Designing a minibinder against a cupin domain

A site made largely of beta strands poses a mixed chemical problem: exposed backbone needs hydrogen-bond partners, nonpolar side chains need cover, and nearby charges need water or a complementary charge. Here the site belongs to the quercetin 2,3-dioxygenase C-terminal cupin domain-containing protein of Saccharicrinis fermentans. All structures and binding outcomes below are computed predictions, and none comes from an experiment.

Target sequence: MWIYQDAWFNQGYFDKGVKINYLTHKQNNGVYLMVIEGSIQIAGEVLYKRDAIGITQAQNIQIKAQSECRLLLMETPMNW

Starting binder: QIFFSSKGGAPIAIIKNGKLLDKKNVKYHLKWAQNVLKEFEKLPKDYKGIPKDEVIELLKEHIKIFKKAQ

Co-folded model of the target and the binder:
Amino acid sequence: MWIYQDAWFNQGYFDKGVKINYLTHKQNNGVYLMVIEGSIQIAGEVLYKRDAIGITQAQNIQIKAQSECRLLLMETPMNW
Amino acid sequence: QIFFSSKGGAPIAIIKNGKLLDKKNVKYHLKWAQNVLKEFEKLPKDYKGIPKDEVIELLKEHIKIFKKAQ
């Protein structure tokens, strides 16, 4: 019997310099993070409006707001 | 910090300035981005104040970038 796995969609607004720690709900889930406004530092890169990062096989995702920013984080199963 | 326990995969895909920074495993990342769009489209239009139409447009743009990199 197959059970449909849930997806998580999170929006956040953060001031410059704020550090965000996102813990994935399941080990095998991926996270797709999009910058809607502003800029962030993640995984050694600086991402701006319309940029994105997809991350798999991570337990803790740390994000640092480089400017005041608006982010959308989408966590989904990776077993398709 | 991002903690990995992965073997053999490309666990990170980065789109910056309309470009995919690493073209390894593009087919895997394309399939993933398409699944993200599929799940996101299921949400109500005003879910959590998220600008759904803008996000869908951006996801489709990212999918085009992945397709071109194949």

The 70-residue binder pairs a strand with the target's backbone and lays two helices across the adjoining surface. Each mutant is made from the parent, meaning the best design so far, and is compared with it.

1. What happens when binder histidine 29 is changed to phenylalanine? Prediction: The modelled interaction gets stronger. His29, in the first helix, has no stable partner, whereas Phe29 rests against target Gly54 and Thr56. Glycine leaves its backbone exposed, and a flat nonpolar ring plausibly covers it well. Nearby, binder Trp32 gains hydrogen bonds to the target, although some packing is lost elsewhere. This mutant becomes the parent.

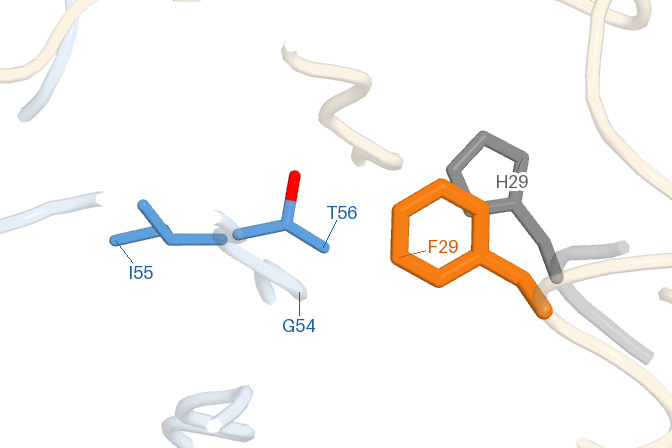
Histidine 29 to phenylalanine, with the old side chain in gray, the new one in orange, and target Gly54, Ile55 and Thr56 in blue. These views use one predicted model apiece and draw its polar contacts as dashes; some don't hold up in repeat predictions, and the text doesn't count them.

2. How does the binder respond to changing leucine 43 to methionine? Prediction: The modelled interface deteriorates sharply. Either side chain touches target Phe9 from this loop, but the mutant loses the hydrogen bonds from binder Lys48 and Trp32 to the target's backbone, while gaining some packing. Branched leucine may hold the loop better than flexible methionine, though the contacts hardly explain so large a loss. Leu43 stays.

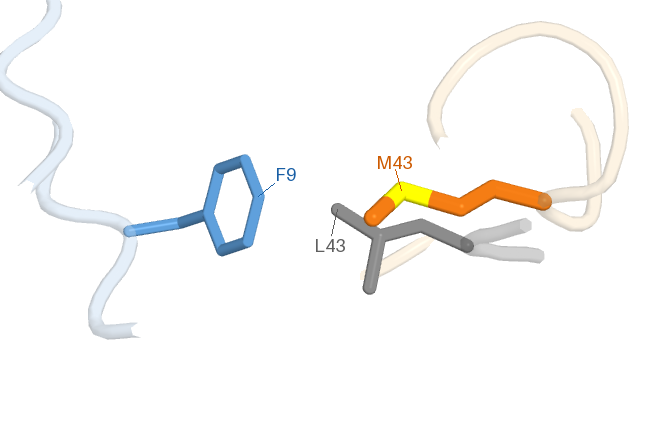
Leucine 43 to methionine, beside target Phe9.

3. What follows from changing binder glycine 49 to asparagine? Prediction: Expected affinity is about the same. The backbone of this loop residue switches its hydrogen bond from target Gln11 to Arg70, and the added amide finds no target partner. The parent is retained.

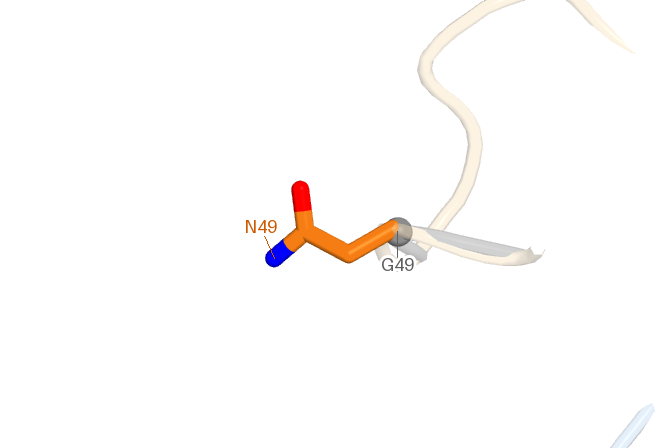
Glycine 49 to asparagine, with no target residue near enough to draw.

4. What is the effect of changing binder phenylalanine 40 to tryptophan? Prediction: The mutation is expected to reduce affinity. Phe40, in the first helix, lies against target Phe9, and Trp40 also reaches target Leu72 and Met74. However, binder Ala10, Tyr28 and Pro51 lose contacts, suggesting that the larger ring fits at the expense of other parts of the interface. Phe40 is kept.

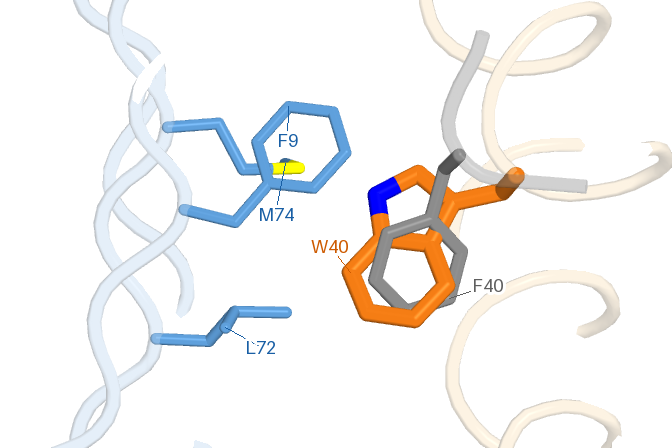
Phenylalanine 40 to tryptophan, with target Phe9, Leu72 and Met74.

5. In the binder's strand, what does changing isoleucine 14 to valine do? Prediction: The modelled interaction holds steady. Val14 keeps the contact with target Ile53 and also touches target Glu45. Both side chains are beta-branched and suit a strand, which may explain the tolerance. The parent keeps Ile14.

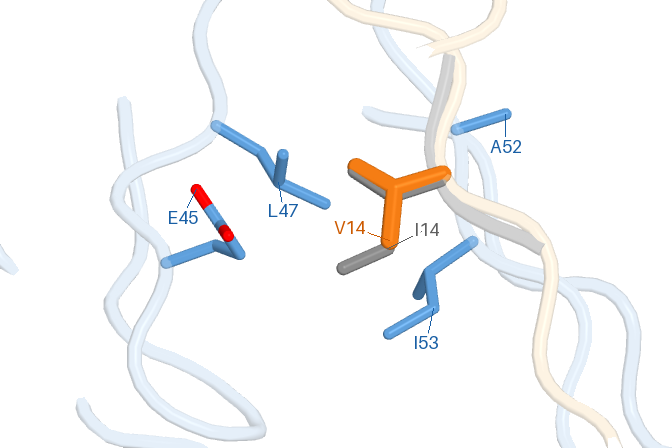
Isoleucine 14 to valine, near target Glu45, Leu47, Ala52 and Ile53.

6. How does changing binder asparagine 35 to aspartate play out? Prediction: The modelled interaction gets weaker. Asn35 leans on target Trp80 from the first helix, while Asp35 makes no lasting contact. Binder Glu39 also leaves that tryptophan, though binder Tyr28 reaches it. Since the shape barely changes, the negative charge is the likely cause, perhaps through repulsion from Glu39 one turn away. The mutation is dropped.

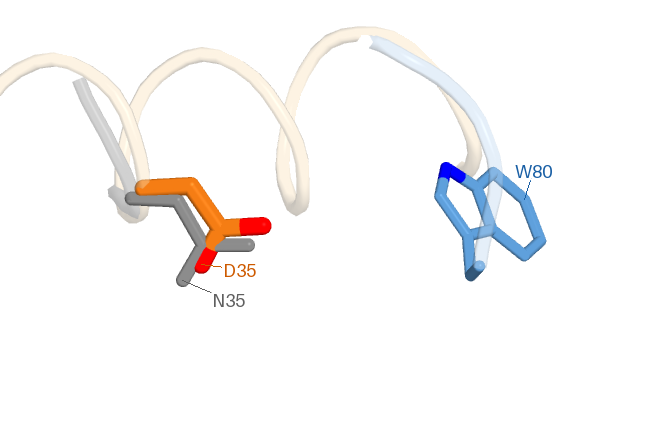
Asparagine 35 to aspartate, beside target Trp80.

7. What if the binder changes both proline 11 to lysine and asparagine 35 to lysine? Prediction: Together they are expected to enhance affinity. In the strand, Lys11 preserves the backbone hydrogen bonds to target Thr56 and adds packing against it. Lys35 touches target Trp80, as asparagine does, and the binder's N-terminal end gains backbone pairing with target Gln59 and Gln62. Removing proline may relax the strand, and positive charge may suit position 35 better than negative, but neither mutation is tested alone. Both are carried forward.

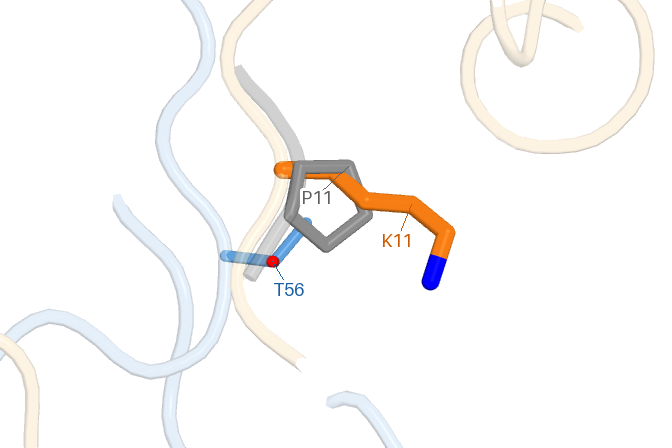
Proline 11 to lysine, beside target Thr56.

8. What comes of changing binder tryptophan 32 to leucine? Prediction: The modelled interface improves. From the first helix, Trp32 spreads over a broad patch and hydrogen-bonds to target Thr76, whereas Leu32 touches only target Gly30, Tyr32 and Met78. Meanwhile, binder Tyr28 gains a hydrogen bond to target Thr56, and binder Ile12 and Ile14 gain packing, although the N-terminal pairing is lost. The smaller side chain may let the helix and strand settle more comfortably. This mutant is the new parent.

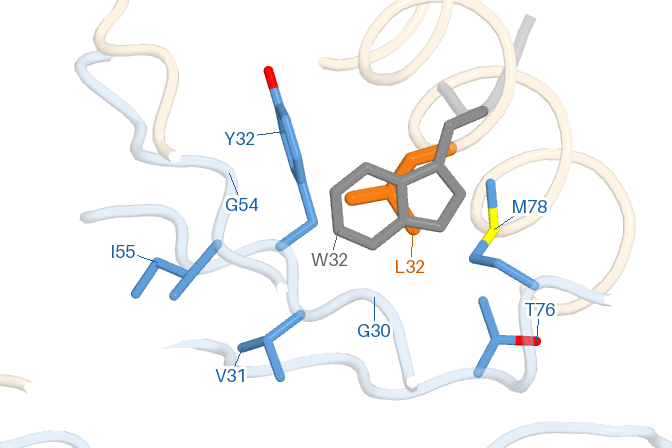
Tryptophan 32 to leucine, among target residues including Gly30, Tyr32, Thr76 and Met78.

9. In the binder's second helix, what does changing glutamate 54 to tryptophan bring? Prediction: Modelled binding barely moves. Glu54 only grazes target Ile36 and Lys49, while Trp54 lies against both and against target Arg50. Binder Pro51 gains a contact and binder Val55 loses one. The added packing may be too exposed to matter, and the mutation is not kept.

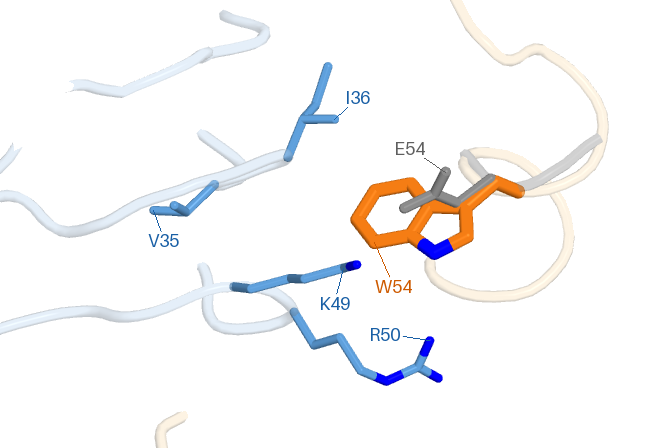
Glutamate 54 to tryptophan, with target Val35, Ile36, Lys49 and Arg50.

10. How does the binder fare on changing glycine 49 to glutamine and glutamate 61 to lysine? Prediction: Expected affinity is essentially unchanged. Gln49 keeps the parent's backbone hydrogen bond to target Arg70. In the second helix, Lys61 replaces a salt bridge to target Arg50 with a like charge nearby. That bridge may contribute little, perhaps because water screens it, though the two mutations could offset each other. Neither is adopted.

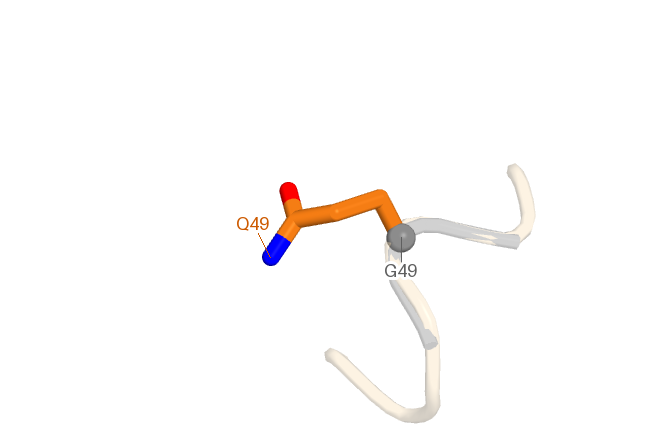
Glycine 49 to glutamine, with no target residue within drawing range.

11. What results from changing binder phenylalanine 4 to leucine and valine 36 to leucine? Prediction: The modelled interface is about as good as before. Phe4, in the N-terminal loop, brushes target Asn60, while Leu4 meets target Ile55 and Ile61. In the first helix, Leu36 retains the contacts with target Tyr32 and Met74 and adds target Thr76. The extra contacts bring no evident benefit, and the parent stands.

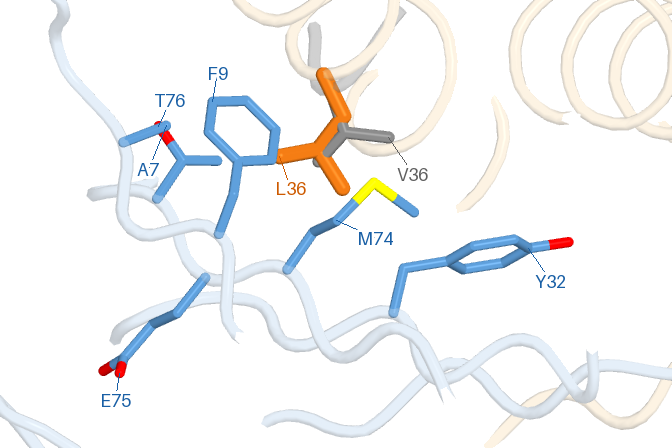
Valine 36 to leucine, among target residues including Phe9, Tyr32, Met74 and Thr76.

12. What happens on changing binder isoleucine 12 to leucine? Prediction: The modelled interaction stays level. Ile12 spans target Ile53 and Ile55 from the strand, while Leu12 touches only the latter. Binder Ile14 also loses a contact, and binder Glu57 its salt bridge to target Arg50. Keeping a nonpolar side chain here may be enough. Ile12 remains.

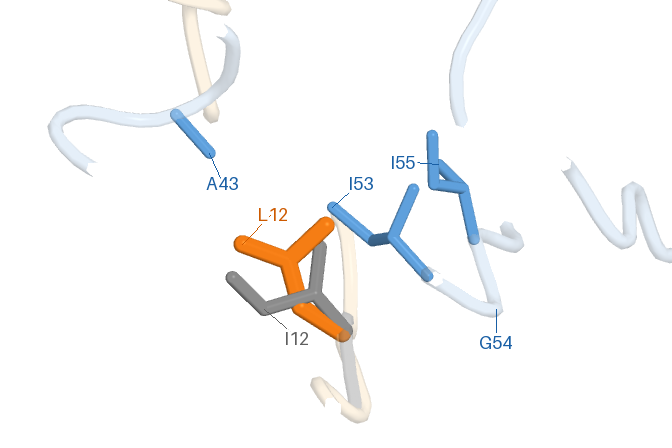
Isoleucine 12 to leucine, with target Ala43, Ile53, Gly54 and Ile55.

13. What is the outcome of changing binder tyrosine 28 to phenylalanine? Prediction: Little change in affinity is expected. Removing the hydroxyl from this first-helix residue ends its hydrogen bond to target Thr56, but the ring still covers target Thr56 and Met78. The bond may be worth little more than one to water. The parent keeps Tyr28.

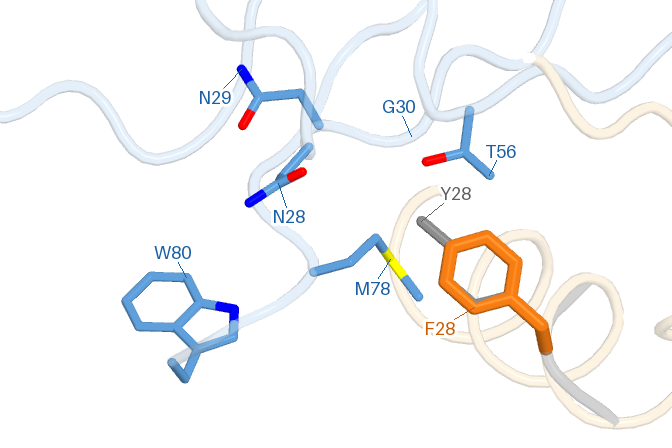
Tyrosine 28 to phenylalanine, near target residues including Thr56, Met78 and Trp80.

14. What if the binder changes tyrosine 28 to alanine and lysine 31 to glutamate? Prediction: Modelled binding is much the same. Ala28 gives up target Thr56 and Met78 and touches target Trp80 instead. Lys31 only skims target Met78, and Glu31 has no regular partner. This stretch of the first helix appears permissive, at least for this pair. Neither mutation is carried forward.

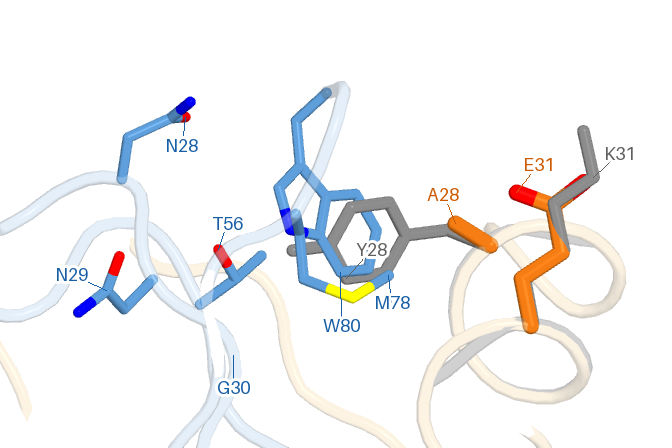
Tyrosine 28 to alanine and lysine 31 to glutamate, near target residues including Thr56, Met78 and Trp80.

15. What follows from changing binder phenylalanine 29 to tyrosine and leucine 32 to tyrosine? Prediction: The modelled interface deteriorates. The parent's side chains make only packing contacts. The tyrosine at 29 adds hydrogen bonds to target Gly54, Ile55 and Thr56, and the one at 32 to target Gly30, Val31 and Thr76. Binder Lys35, however, loses its hold on target Thr76. Burying the hydroxyls may cost more than their bonds repay, or a ring at 32 may restore crowding, but the two effects cannot be separated. The parent is unchanged.

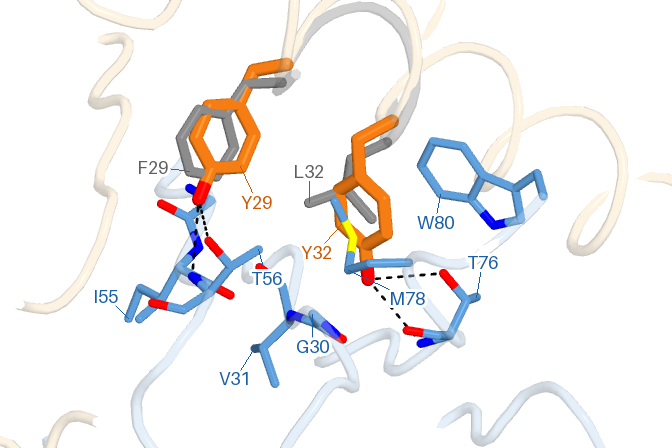
Phenylalanine 29 to tyrosine and leucine 32 to tyrosine, among target residues including Gly30, Val31, Gly54, Thr56 and Thr76.

16. How does the binder respond to changing glycine 49 to asparagine and glutamate 61 to tyrosine? Prediction: The modelled interaction is comparable to the parent's. Position 49 again bonds to target Arg70 through its backbone. Tyr61 forfeits the salt bridge and scarcely reaches target Arg50, further suggesting that this charge pair is dispensable. Both mutations are set aside.

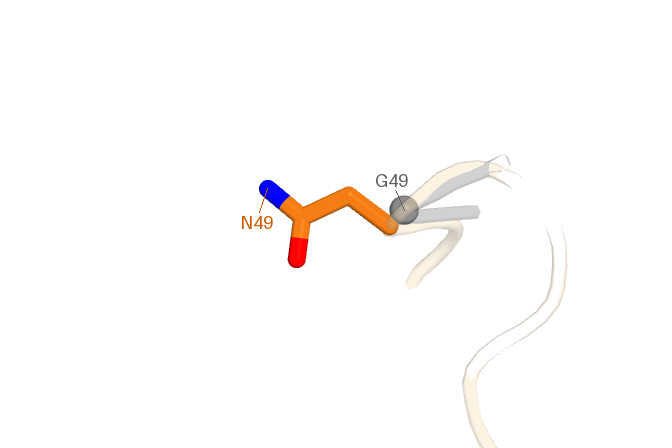
Glycine 49 to asparagine, with no target residue close enough to show.

17. What does changing binder serine 5 to lysine do? Prediction: Expected affinity hardly shifts. Ser5 has no consistent target contact, and Lys5 only brushes target Gln59 and Asn60, although binder Ser6 gains a hydrogen bond to the backbone of target Gln57. This loop position probably faces mostly water. Ser5 stays.

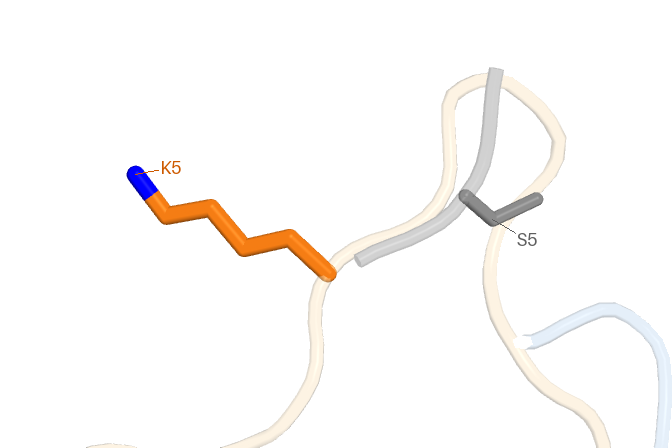
Serine 5 to lysine, with the old binder laid onto the new pose and no target residue near enough to draw.

The best design overall is mutant 8, whose modelled interaction is far stronger than the starting binder's and whose interface is predicted with confidence. It carries proline 11 to lysine, histidine 29 to phenylalanine, tryptophan 32 to leucine and asparagine 35 to lysine.

Final binder: QIFFSSKGGAKIAIIKNGKLLDKKNVKYFLKLAQKVLKEFEKLPKDYKGIPKDEVIELLKEHIKIFKKAQ

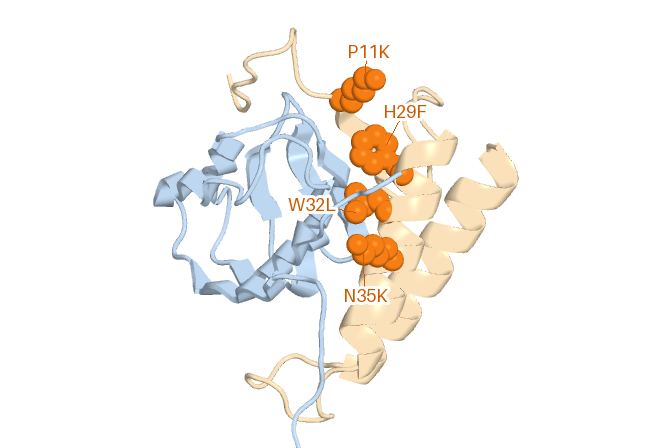
The final complex, with the target in pale blue, the binder in pale orange, and side chains that differ from the start as orange spheres.

The predictions favor a binder whose strand, at positions 11, 13 and 15, pairs with the backbone of target Thr56, Gly54 and Ala52, with aliphatic side chains at 12 and 14. In the first helix, they favor a nonpolar ring at 29 over target Gly54 and a compact leucine at 32, followed by phenylalanine at 40 and a loop leucine at 43 against target Phe9. Lysines at 11 and 35 are favored as a pair, and in the final model Lys35 forms a salt bridge with target Asp6. Binder Val55, Leu58 and Leu59 cover the nonpolar patch around target Met34, though no mutant tests them.

The predictions disfavor methionine at 43 most of all, and also tryptophan at 32 or 40, aspartate at 35, and paired tyrosines at 29 and 32. Binder positions 4, 5, 28, 31, 36, 49, 54 and 61 tolerate the mutations tried. On this target, the models appear to reward side chains that fit without disturbing their neighbors more than those that simply add contacts.